Designing a minibinder for DNA-binding protein HU

The surface our binder covers on HU, a bacterial protein that bends DNA, runs from a largely hydrophobic helical face to the neighbouring strands. The binder is a helical protein of 64 residues.

Target sequence: MNKADLIAKLAPKLNINQDEARVVLNSVLEVITEALVEDKNVRLVDFGTFEVKQRAERMGHNPKTGEKLKIEAKEIVTFKQGKALGEQFIAKPKQKSKAKKKA

Starting binder: SPEDERQTERMLMKIFPPVYPVLMKNMGDVKKVLKMLFDLFSPIFGKRVVKKAVERFHEKIKAQ

Co-folded model of the target and the binder:
């Protein structure tokens, strides 16, 4: 499933066309991106947490020459699923488990 | 947590302005659009904070 497929599923839920659904989806993604840049995390209740983590600078070596080289630090984004989302993937009676875990 | 809810509310108040006119053009009813915003975002962001954000946004557009 890609972004276009998500837009196609979103449009009928909102009773709008796909161009309009694209604006909705892009607006949400843009705001999440901005929050990650600014706050380094975004916590979405019932869904999960996006977190910006630091990868440390370290020394490596060129596998061809053996020469030392610098591997630069960078930031990466990780996602950690929330409990409610993760419970959708447990092999249990779907209706009962879902109802008990929804708080 | 109260801090997570404040972050979420701030994000929703940035999301709603570009989305609202798109939905309003199609639905033509402020209350219907506000209900759609609540229904769409509550499963992801949580009912309590979404209700707060919708009410805050409603007050903002009434002041315009």
């Amino acid at each position: 499933m890609n972004k276009a497929d998500l837009i196609a599923k979103l449009a009928p839920k909102l009773n709008i066309n796909q161009d309009e659904a694209r604006v909705v989806l892009n607006s949400v993604l843009e705001v999440i991106t901005e929050a990650l840049v600014e706050d380094k995390n975004v916590r979405l209740v019932d869904f999960g947490t996006f977190e910006v983590k630091q990868r440390a600078e370290r020394m490596g070596h060129n596998p061809k020459t053996g020469e030392k080289l610098k591997i630069e630090a960078k930031e990466i984004v990780t996602f950690k699923q929330g409990k409610a989302l993760g419970e959708q993937f447990i092999a249990k009676p779907k209706q009962k488990s879902k109802a008990k875990k929804k708080a | 947590s109260p801090e997570d809810e404040r972050q979420t509310e701030r994000m929703l108040m940035k999301i709603f302005p570009p989305v609202y006119p798109v939905l309003m053009k199609n639905m033509g009813d402020v209350k219907k659009v506000l209900k759609m915003l609540f229904d769409l975002f509550s499963p992801i962001f949580g009912k309590r904070v979404v209700k707060k954000a919708v009410e805050r946004f409603h007050e903002k557009i009434k002041a315009q």

Every structure and binding verdict here comes from computation, not from experiment. Each mutant changes one binder residue and is compared with the current lead, initially the starting design.

Q: Which way does leucine in place of Asn26 shift predicted affinity?

A: Sharply downward. Asn26, in the binder's second helix, hydrogen-bonds to the backbone of target Asn15 and rests against target Ile16. Leucine's side chain cannot make that bond, which may matter, but the mutant cannot be placed reliably, so its contacts are unknown.

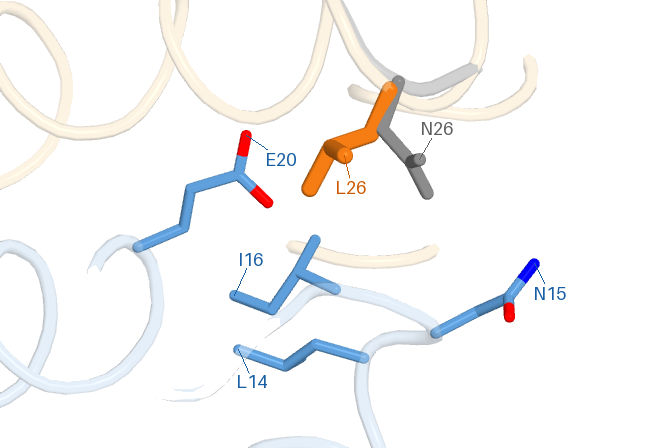
Leucine in place of Asn26, overlaid on the earlier pose near target Asn15 and Ile16, with the old side chain gray, the new orange and target residues blue. These views use one predicted model apiece and draw its polar contacts as dashes; a bond that most other predictions lack is treated as absent in the text.

Q: Does the mutant with threonine in place of Gln7 retain less affinity than the current lead?

A: Yes, it is predicted to retain less. From the first helix, Gln7 hydrogen-bonds to target Asp39 and the backbone of target Asn41. Threonine, probably too short, finds no lasting partner, and binder Ile44 also loses target Leu44.

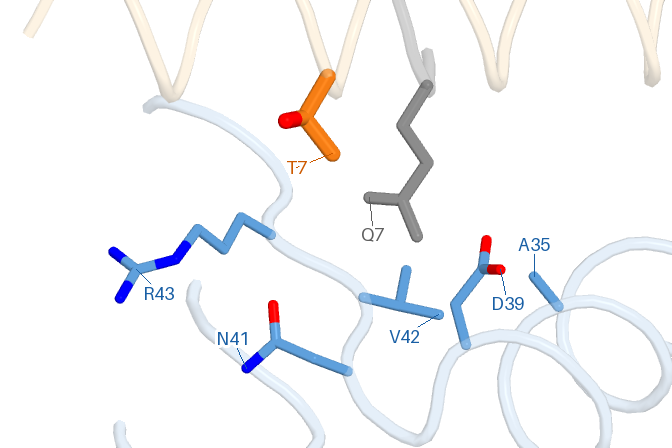
Threonine in place of Gln7, with target Asp39 and Asn41.

Q: Does aspartate in place of Thr8 weaken the interaction?

A: Yes, in the model it does. Thr8, in the first helix, only grazes target Arg43. Aspartate grazes target Arg43 and Val45, forming no salt bridge despite its charge. Such faint contacts leave the loss unexplained.

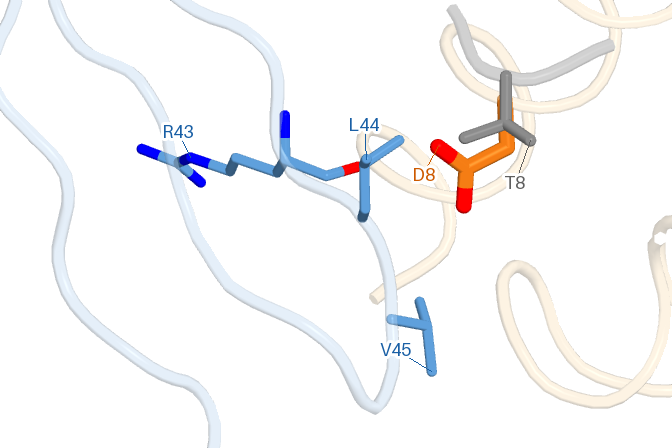
Aspartate in place of Thr8, with target Arg43 and Val45.

Q: In which direction does valine in place of Leu40 move affinity?

A: Neither; predicted affinity is about the same. Leu40, in the third helix, lies against target Leu14, and the smaller valine keeps that contact. With no clear gain, leucine stays.

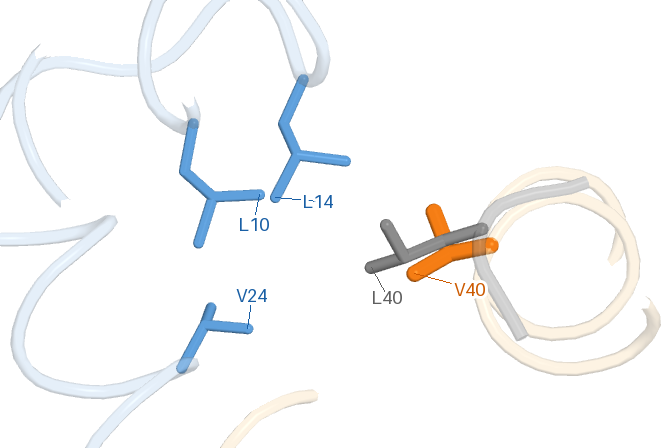
Valine in place of Leu40, with target Leu10, Leu14 and Val24.

Q: With valine in place of Ile15, does the binder hold less affinity?

A: Yes, less is expected. Ile15, in the first helix, meets target Val28 and Val31. Valine is a carbon shorter and may fill this hydrophobic spot less well, though the mutant's position is too uncertain to tell.

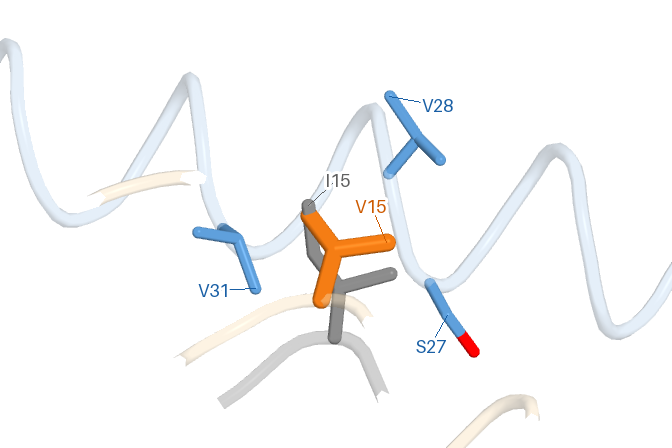
Valine in place of Ile15, with target Val28 and Val31.

Q: Does threonine in place of Leu40 loosen the interaction?

A: No, the computed interaction is essentially unaffected. Threonine still touches target Leu14, although binder Leu23 no longer does. Position 40 apparently tolerates a smaller, even somewhat polar, side chain. The current lead stands.

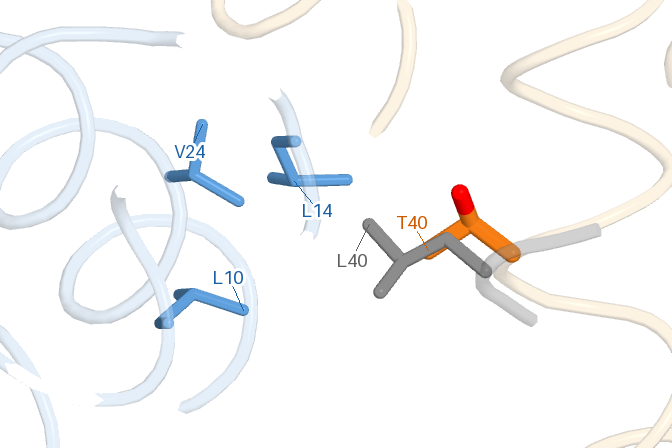
Threonine in place of Leu40, with target Leu10, Leu14 and Val24.

Q: Where does phenylalanine in place of Gln7 send predicted affinity?

A: Downward. The ring lies against target Val42 and Arg43 but gives up glutamine's hydrogen bonds. Binder Thr8 gains a bond to the backbone of target Arg43 and binder Met11 reaches target Ile32, while binder Ile44 loses target Leu44. Added packing seems a poor substitute for glutamine's polar reach.

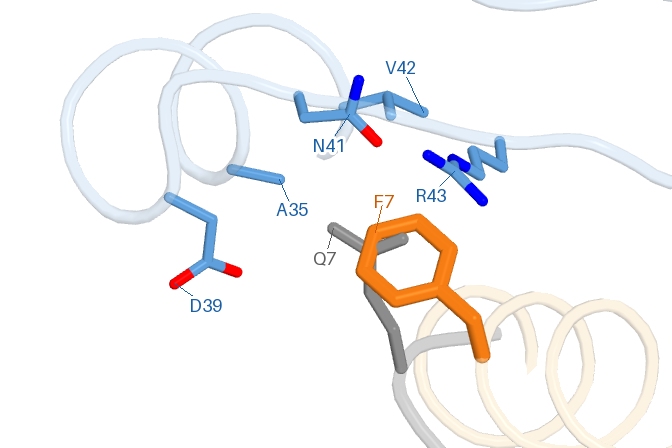
Phenylalanine in place of Gln7, with target Asp39, Asn41, Val42 and Arg43.

Q: Does the mutant with phenylalanine in place of Met11 keep less affinity?

A: Yes, the prediction is lower. Met11, in the first helix, nestles among target Val31, Ala35 and Val42; phenylalanine contacts target Val31, Ile32 and Leu44. Binder Thr8 gains backbone bonds to target Arg43 and Val45, but binder Gln7 loses its hydrogen bonds and binder Ile44 its packing. The rigid ring probably shifts the helix.

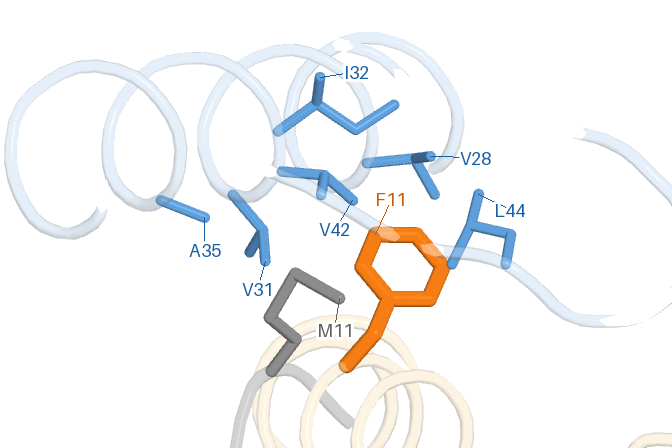
Phenylalanine in place of Met11, with target Val31, Ile32, Ala35, Val42 and Leu44.

Q: Does histidine in place of Thr8 weaken binding?

A: No, the modelled interaction tightens. Where threonine brushes target Arg43, histidine hydrogen-bonds to its backbone, and binder Met11 adds target Ile32. Binder Pro18, Leu23 and Asn26 lose packing with target Ser27, Leu14 and Ile16, respectively. Histidine's length plausibly lets it reach the strand while Gln7 stays bonded. This mutant becomes the current lead.

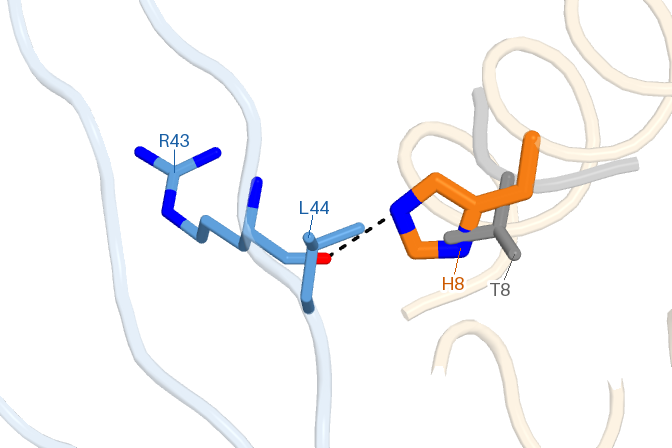
Histidine in place of Thr8, with target Arg43 and Leu44.

Q: Which way does tryptophan in place of Phe41 push affinity?

A: Far downward, by prediction. Both rings sit against target Val28 from the third helix, so the contacts offer no explanation. The larger ring may crowd the interface or the binder's own core.

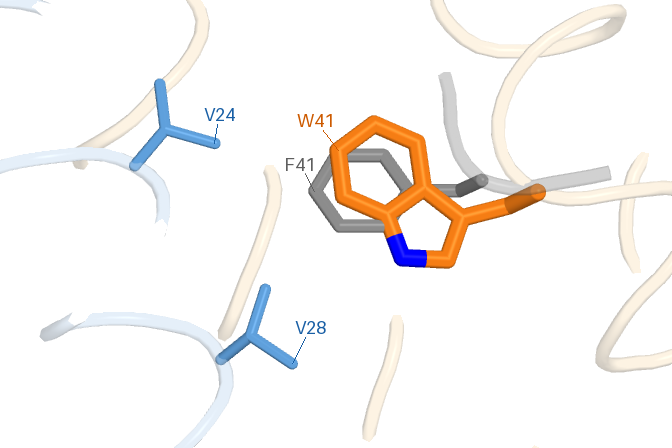
Tryptophan in place of Phe41, with target Val24 and Val28.

Q: With His8 present, does threonine in place of Gln7 leave less affinity than the current lead has?

A: Yes, it is again predicted to leave less. Threonine only skims target Asp39, and the glutamine's hydrogen bonds vanish. Binder Pro18 and Asn26 regain target Ser27 and Ile16, apparently without compensating.

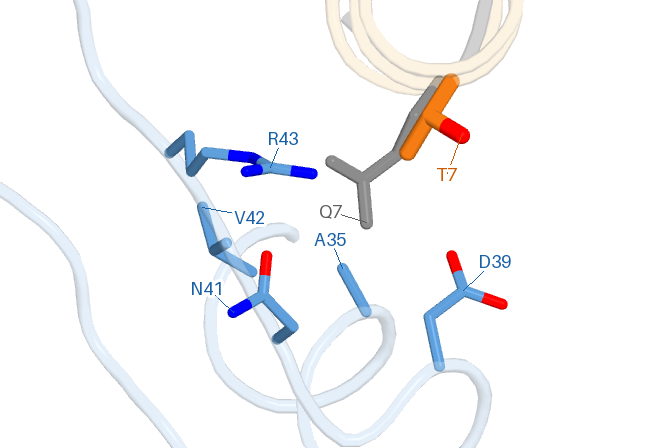
Threonine in place of Gln7, with target Asp39 and Asn41.

Q: Does serine in place of Ile15 weaken the interaction?

A: Yes, the computed weakening is large. In the current lead, Ile15 presses against target Ser27, Val28 and Val31; small, polar serine hardly reaches them, though binder Asn26 recovers target Ile16. Together with the valine mutant, this suggests a need for hydrophobic bulk.

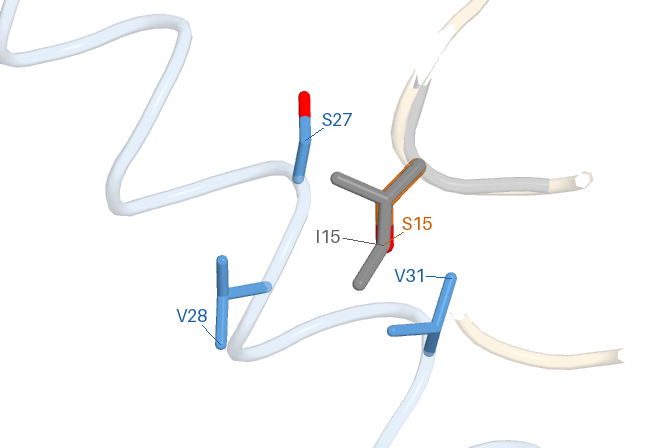
Serine in place of Ile15, with target Ser27, Val28 and Val31.

Q: In which direction does isoleucine in place of Met11 take affinity?

A: Downward, the model says. Isoleucine keeps target Val31, Ala35 and Val42 but misses target Ile32, while binder Pro18 and Asn26 regain their packing. Methionine's long, flexible chain probably fits this hollow better than a branched one.

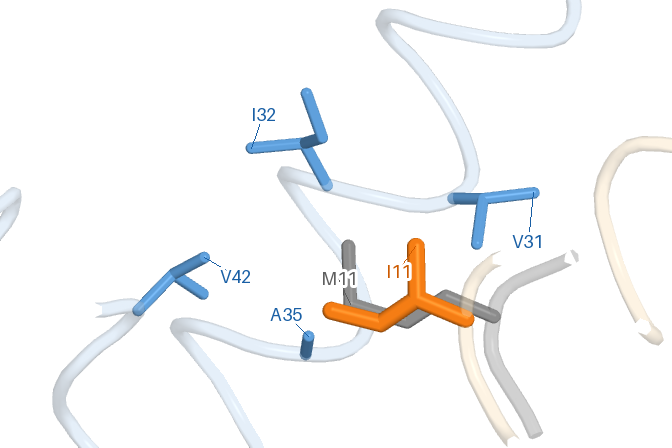
Isoleucine in place of Met11, with target Val31, Ile32, Ala35 and Val42.

Q: Alongside His8, does phenylalanine in place of Met11 retain less affinity?

A: Yes, far less is predicted. No dependable arrangement of the complex emerges to compare with methionine's fit among target Val31, Ile32, Ala35 and Val42. Shape, beyond hydrophobicity alone, seems to matter here.

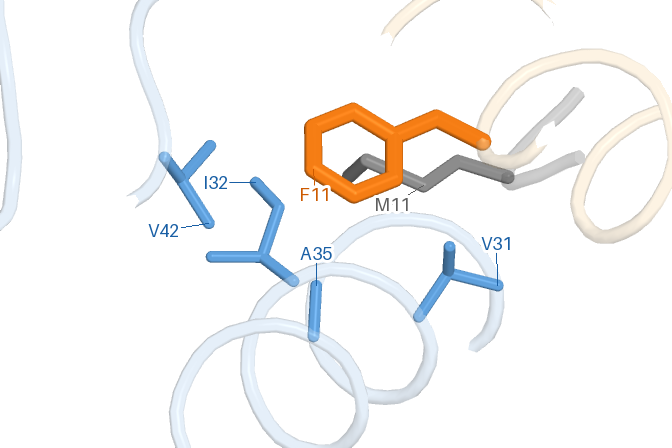
Phenylalanine in place of Met11, with target Val31, Ile32, Ala35 and Val42.

Q: Does tyrosine in place of Leu23 loosen binding?

A: No, binding is expected to tighten. Leu23, in the second helix, leans on target Ile16. Tyrosine keeps that contact and hydrogen-bonds to the backbone of target Leu14, while binder Pro18 regains target Ser27 and binder Val22 adds target Ile16. A ring tipped with a hydroxyl seems to suit a site offering both a greasy side chain and exposed backbone. The current lead now carries His8 and Tyr23.

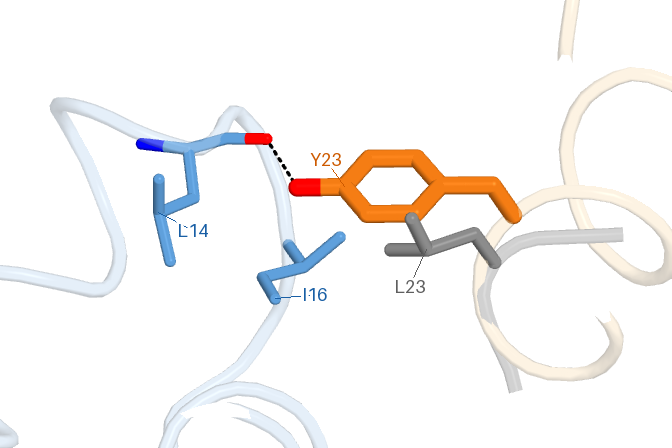
Tyrosine in place of Leu23, with target Leu14 and Ile16.

Q: Which way does asparagine in place of Val19 shift predicted affinity?

A: Steeply downward. Val19, in the second helix, sits against target Val24, whereas asparagine keeps no consistent contact. Binder Met36 gains target Leu14, but Tyr23 loses its hydrogen bond, and binder Pro18 and Val22 lose target Ser27 and Val23. A polar group on this hydrophobic face likely unsettles the whole stretch.

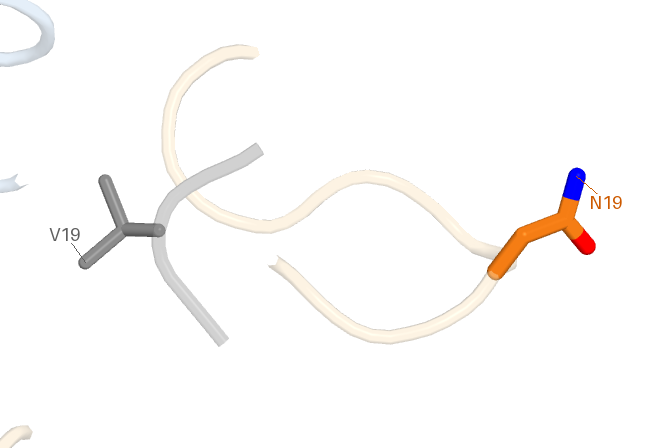
Asparagine in place of Val19, with the old binder overlaid on the new pose and no target residue near enough to draw.

Q: Does the mutant with isoleucine in place of Val22 hold less affinity than the current lead?

A: No, it is predicted to hold more. Both side chains touch target Ile16, Glu20 and Val23 from the second helix. The unchanged partners leave the gain unexplained, though the extra carbon may fill the space more snugly. This mutation is kept.

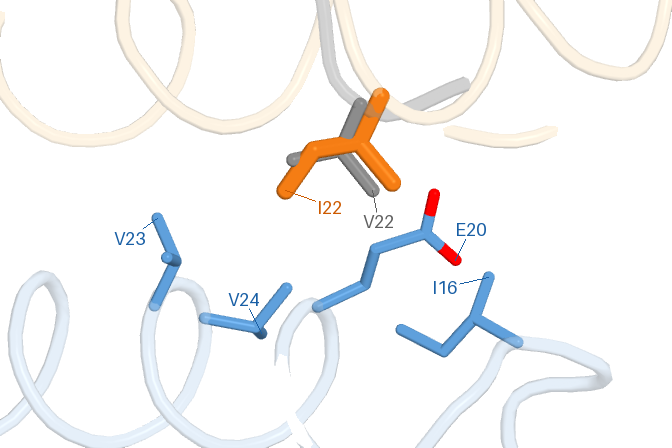
Isoleucine in place of Val22, with target Ile16, Glu20 and Val23.

The best design combines His8, Ile22 and Tyr23. Its predicted binding is far stronger than the starting design's, and its interface is modelled with confidence.

Final binder: SPEDERQHERMLMKIFPPVYPIYMKNMGDVKKVLKMLFDLFSPIFGKRVVKKAVERFHEKIKAQ

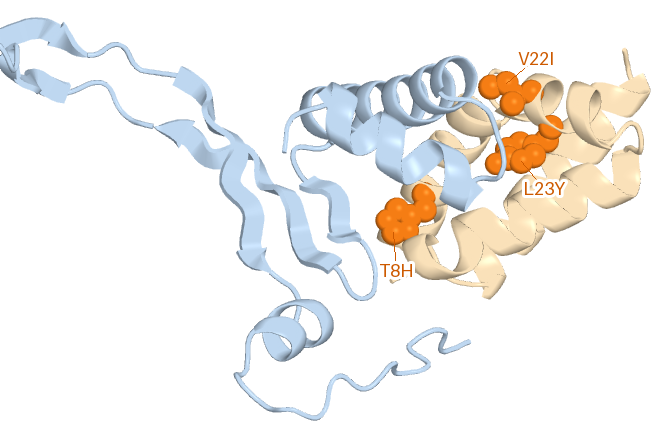
The final complex, with the target pale blue, the binder pale orange and the mutated side chains as orange spheres.

What does HU want from a binder? On its hydrophobic face, the predictions favor flexible methionine at binder position 11, full-sized isoleucine at 15, nonpolar valine at 19 and isoleucine at 22. Around that face, they favor side chains that reach hydrogen-bond partners: Gln7 for target Asp39 and Asn41, His8 for the backbone of target Arg43, and Tyr23 for that of target Leu14. The final model also pairs binder Asp4, Arg10 and Lys14 with target Arg43, Asp39 and Glu34 in salt bridges, and sets binder Ile44 and Phe45 against target Leu44, though no mutant tests these positions.

Binder position 40 appears tolerant. The predictions argue against threonine or phenylalanine at 7, aspartate at 8, branching or a ring at 11, smaller side chains at 15, polar asparagine at 19, leucine in place of Asn26 and tryptophan in place of Phe41.